Interviewer: The starting design is a nanobody against a macro domain-containing protein from Pseudomonadota.

The target: MPVFVFGSNTAGRHGKGAALFARQQHGAIHGQGEGLQGNAYAIPTKGQRPDRSLFTLPLEQIRAGVDRFLAFAASRPDIQFEVTPIGCGLAGYKHAEIAPMFEDAPANCHLPAEFLTFGSVVADRIAAPAIRFPRR

The nanobody: EVQLAESGGGLVEPGGSLRLSCAASGRGFDLFYMGWGRQAPGKQRELVATISSHDFTNYVDSVKGRFTISRDNAKNTVYLQMNSLKPEDTAVYYCNAFRFLGGSDDYDSWGQGTQVTVSS

The predicted pose of the binder on its target:
Amino acid sequence: MPVFVFGSNTAGRHGKGAALFARQQHGAIHGQGEGLQGNAYAIPTKGQRPDRSLFTLPLEQIRAGVDRFLAFAASRPDIQFEVTPIGCGLAGYKHAEIAPMFEDAPANCHLPAEFLTFGSVVADRIAAPAIRFPRR
Amino acid sequence: EVQLAESGGGLVEPGGSLRLSCAASGRGFDLFYMGWGRQAPGKQRELVATISSHDFTNYVDSVKGRFTISRDNAKNTVYLQMNSLKPEDTAVYYCNAFRFLGGSDDYDSWGQGTQVTVSS
């Protein structure tokens, strides 16, 4: 069963969206903002201010978290990872700003279709049957 | 926005089988994570099976080996094959779609539900 890779906040408040899905379906751990947890992997995309409000991390910090994830995925070729479009959405970054961070993703990383429209090299790596969704 | 319509529920005896179908309308079906949730009387709704946009499946322990989720992207349809049904499986079953956009804009949609009753 693939590890569900989702965008988190640094406080590990998995209360909504992909983070809640990860907690409910893949064993993500409340209070853990980064790394492998249950059958999920958290990549921080939001920080928490002292008043507990959330903010989108600078692109440089998201890249650092992605790099840590990719190094982990490369060290564990026995594990399959299913990656969501972390750090994207109306209040986040564009897919074109995040997708290049995954350019060198190892073959055990299944990237979201939204990233495939911006990286032909990435599409070649995930052309296996499990990733045969048409580009939209 | 996606709209979901379930079918295939009914009355079945213990050990029997049912196949639920969920027709989805709207664009981008192949980008959605699909699922089946169920709600028994007096209980909270629980998601029992999911299938990712990459066809990876996940099941809760209580249905593993008995239930199979599948999808047909050409027909915009998701299925739940339920075998070896038990009285504890009695619930309203809901089709579910998740759209992960990478943040607070993630959302989910649920259908109206179809009743499954397992009784002797």

Numbering runs sequentially along each chain. How does the design sit?

Designer: The structures and outcomes are all computed, with no experimental check. The binder's Y33 in CDR1, and S52 and H54 in CDR2, hydrogen bond to E82 on a target strand. In CDR3, F100 packs against the target's F4, A18, F21 and T84, R99 forms a salt bridge with its E114, and residues 101 to 103 pair with the backbone of its C88–G89 loop. Throughout, mutated residues are the binder's and their contacts are the target's.

Interviewer: The first candidate combines S53R and H54F. S53 only grazes E82, while H54 hydrogen bonds to E82 and the L111 backbone and packs against H110 and F133.

Designer: That is a large predicted loss, with no reliable placement on the target. Phenylalanine cannot make histidine's side-chain hydrogen bonds, though the bulky arginine could also be responsible.

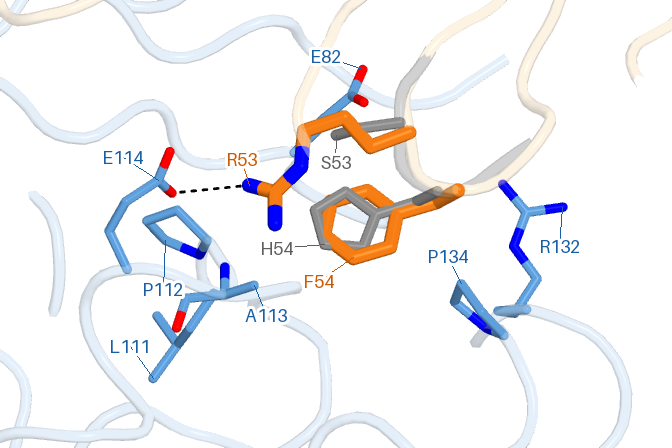
S53R and H54F near the target's E82 and L111, with old side chains gray, new ones orange and target residues blue. Dashes in these pictures mark polar contacts in a single prediction; the text follows the consensus of the predictions, so the two can differ.

Interviewer: What about Y33R with N58H? Y33 lies against F4 and F21 besides bonding to E82. N58 touches M1 and H26 and bonds to the Q25 backbone.

Designer: It comes out far behind in the prediction, and the docking is uncertain. A charge probably suits those target rings poorly, but N58H may contribute.

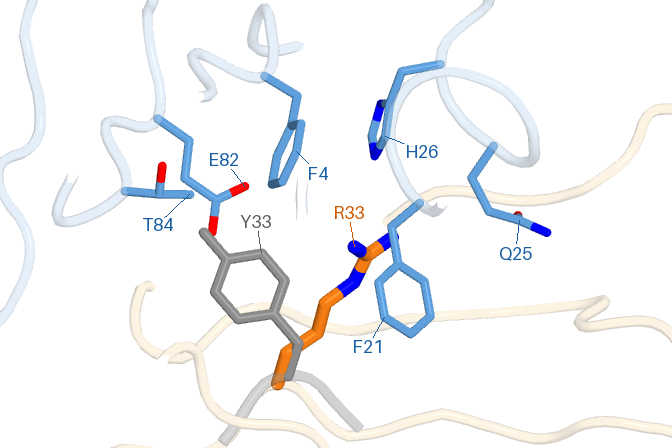
Y33R beside the target's F4, F21 and E82.

Interviewer: And D105E with D106Y? These aspartates bond to the backbones of L90 and A18, respectively.

Designer: The prediction is essentially unchanged, so the parent sequence stays. The pose shifts, E105 keeps the L90 bond, and Y106 makes only glancing contacts. Losing the A18 bond seems tolerable, perhaps offset by new packing elsewhere.

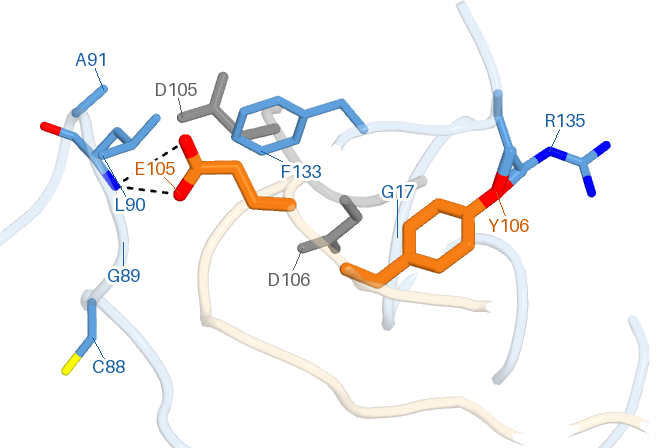
D105E and D106Y near the target's G17, G89 and L90.

Interviewer: Suppose H54V and N58L replace the residues bonding to E82, L111 and Q25?

Designer: They are expected to hurt badly, and no dependable pose emerges. Both swap polar side chains for hydrocarbons, so missing hydrogen bonds are a plausible cause.

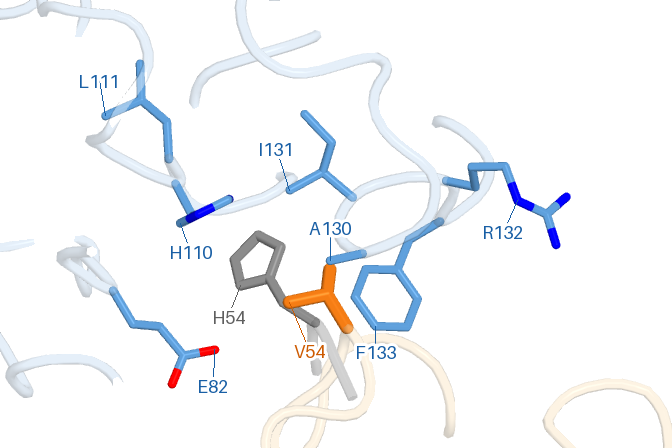
H54V, laid onto the earlier design's pose, near the target's E82, H110 and L111.

Interviewer: Take D30Q and F100S. D30 has a salt bridge with R136, and F100 sits among F4, A18, F21 and T84.

Designer: The predicted loss is large, without a trustworthy pose. Serine would leave that hydrophobic patch mostly uncovered, although the salt bridge goes too.

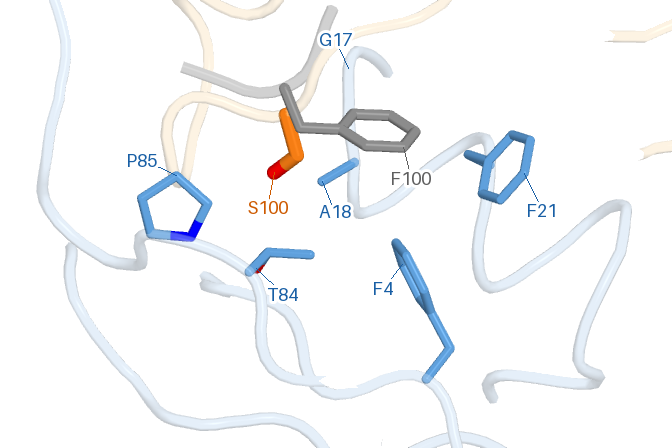
F100S among the target's F4, A18, F21 and T84.

Interviewer: How about L101G and G102Q, whose old residues pair backbone to backbone with G89 and C88?

Designer: This candidate comes out ahead in the prediction and becomes the parent sequence. G101's backbone now bonds to H95, and Q102 to E114, while D105 loses contact with L90. Glycine's flexibility may let the loop reach these new partners.

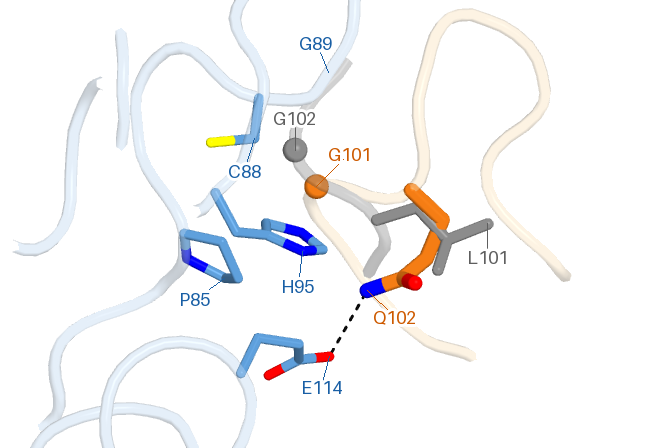
L101G and G102Q near the target's C88, H95 and E114, with the old binder laid onto the new pose.

Interviewer: Then Q102E and S104G? Q102 has that bond to E114, and S104 just brushes G89 and L90.

Designer: A large predicted loss follows, and the binder's position is unclear. Glutamate would likely repel E114, and another glycine might loosen the loop.

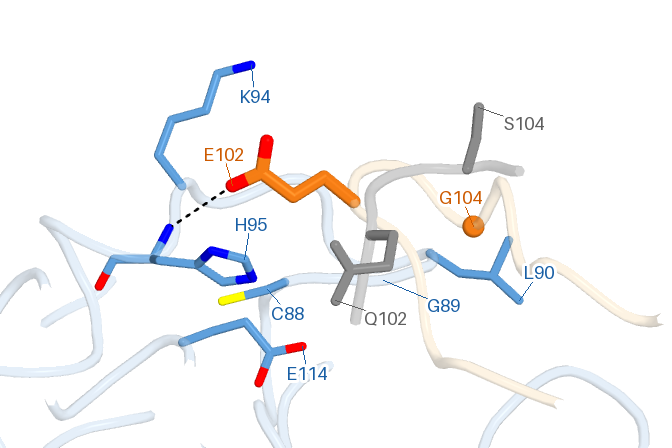
Q102E and S104G near the target's G89, L90 and E114.

Interviewer: Consider F100L with G103E. F100 covers its patch, now including G17, and G103 pairs with the C88 backbone.

Designer: The pair falls far behind in the prediction, with no convincing pose. Leucine offers less surface, and glutamate may not fit where glycine approaches the target so closely.

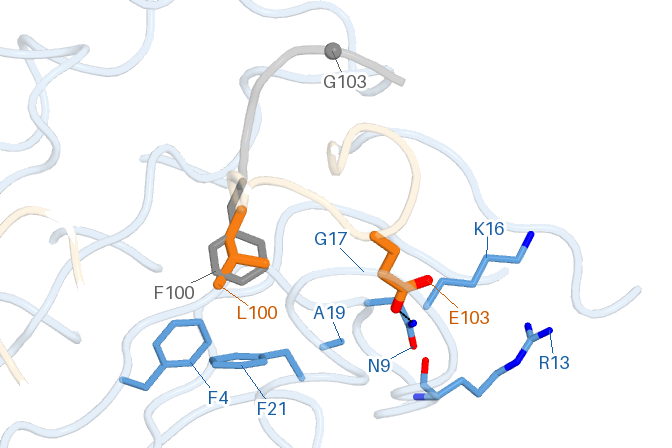
F100L and G103E with the target's F4, K16, G17 and F21.

Interviewer: What of S53P and F98I? S53 hardly meets E82, and F98 rests on F21.

Designer: They are expected to help, and both enter the parent sequence. P53 still skims E82 and I98 still rests on F21, so the contacts don't explain the gain. Proline might stiffen CDR2.

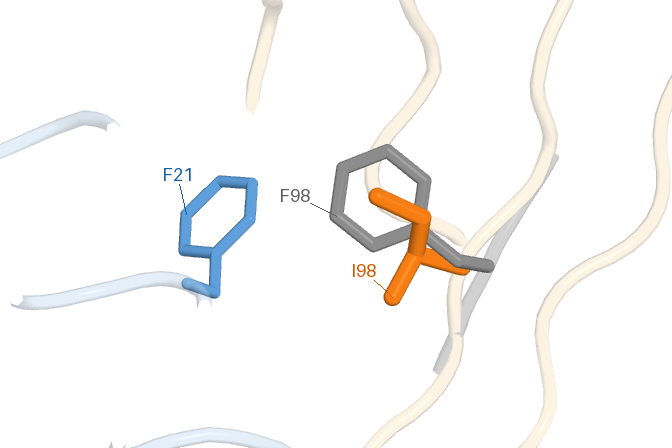
F98I beside the target's F21.

Interviewer: And S52N with F100I, changing a hydrogen bond donor to E82 and the ring against F4 and F21?

Designer: That brings a large predicted loss and no credible pose. Branched isoleucine may cover the patch poorly, or asparagine may crowd E82.

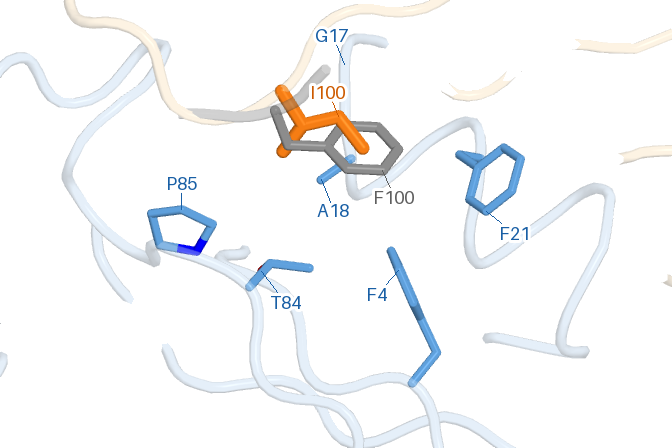
F100I among the target's F4, A18, F21 and T84.

Interviewer: Now D30Y and L31I. By this point D30 has no stable contact, and L31 grazes A113.

Designer: The candidate comes out behind in the prediction. Y30 packs against A113, while I31 only brushes A113 and E114. Those contacts offer no clear reason for the decline.

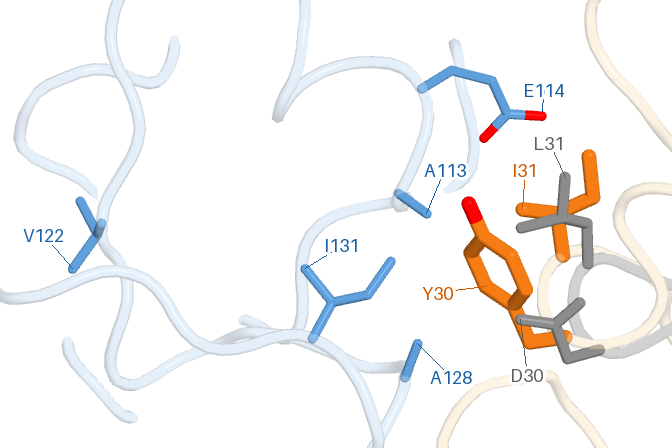
D30Y and L31I near the target's A113 and E114.

Interviewer: What if L31I, at that light A113 contact, accompanies G101L, which replaces the glycine bonded to H95?

Designer: It is expected to hurt considerably. I31 remains marginal, L101 packs against P85 and C88, and the pose moves, breaking the Q102–E114 and G103–C88 bonds. Restoring leucine probably disturbs the loop, though L31I appears in both this loss and the previous one.

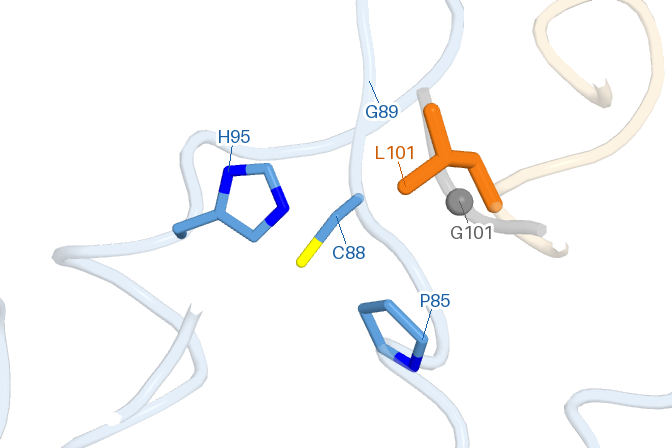
G101L near the target's P85, C88 and H95.

Interviewer: How do L31D and Y33F fare? L31 skims A113, while Y33 packs against F4 and E82 and bonds to the latter.

Designer: They give a predicted gain and join the parent sequence. D31 packs against A113, and F33 keeps the packing without the hydrogen bond. Elsewhere, the binder's F56 reaches Q80, D105 reaches K16, and Y107 reaches G17. The hydroxyl looks dispensable, but neither mutation can be credited alone.

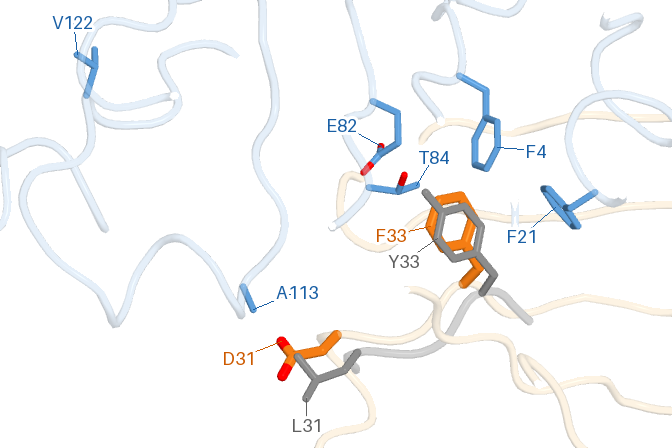
L31D and Y33F near the target's F4, E82 and A113.

Interviewer: And F100L with D105S? F100 occupies its usual patch, while D105 now touches L90 and forms a salt bridge with K16.

Designer: The predicted loss is large. L100 keeps F4, A18 and T84 but loses F21, and S105 has no lasting contact. Both the ring and the charge may matter.

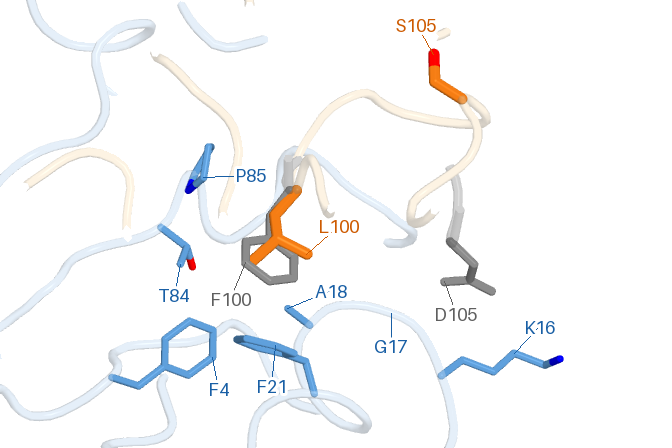
F100L and D105S near the target's F4, K16 and F21.

Interviewer: What happens with F33W and P53G? F33 packs against F4 and E82, and P53 lightly touches E82.

Designer: They come out far behind in the prediction. W33 adds F21 and G53 still grazes E82, but the binder's S52 and H54 stop packing against E82, and F56 leaves Q80. The larger ring may displace CDR2, or glycine may slacken it.

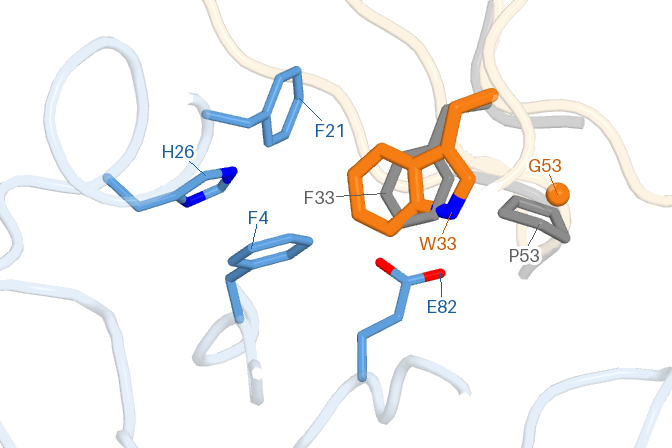
F33W and P53G near the target's F4, F21 and E82.

Interviewer: So which design is best overall?

Designer: The one carrying L31D, Y33F, S53P, F98I, L101G and G102Q. It comes out far ahead of the start in the prediction, with a confidently modelled interface.

Its sequence: EVQLAESGGGLVEPGGSLRLSCAASGRGFDDFFMGWGRQAPGKQRELVATISPHDFTNYVDSVKGRFTISRDNAKNTVYLQMNSLKPEDTAVYYCNAIRFGQGSDDYDSWGQGTQVTVSS

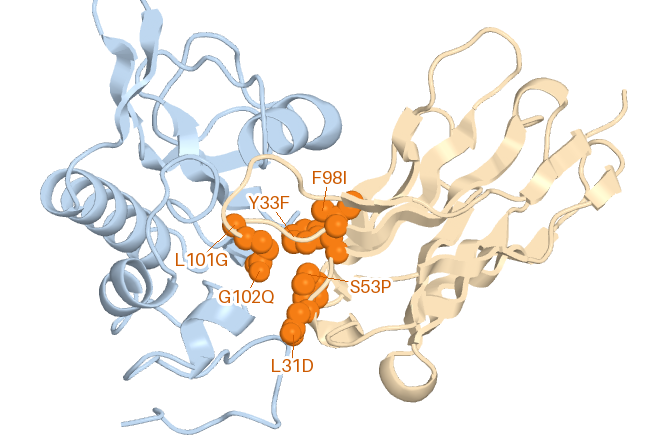
The final complex, with the target pale blue, the binder pale orange and side chains differing from the start as orange spheres.

Interviewer: What does this target want from a binder?

Designer: Mutations came in pairs, so single-position lessons are inferences. The predictions favor F100 against the target's F4, A18, F21 and T84, a modest aromatic ring at binder position 33, and polar S52 and H54 bonding to the target's E82. They favor keeping N58 for the target's Q25 backbone, along with the proline at binder position 53. In CDR3, they favor glycines at 101 and 103, R99 and Q102 facing the target's E114, and an acid at 105 near its K16. They disfavor smaller side chains at 100, nonpolar ones at 54, arginine or tryptophan at 33, and a negative charge at 102.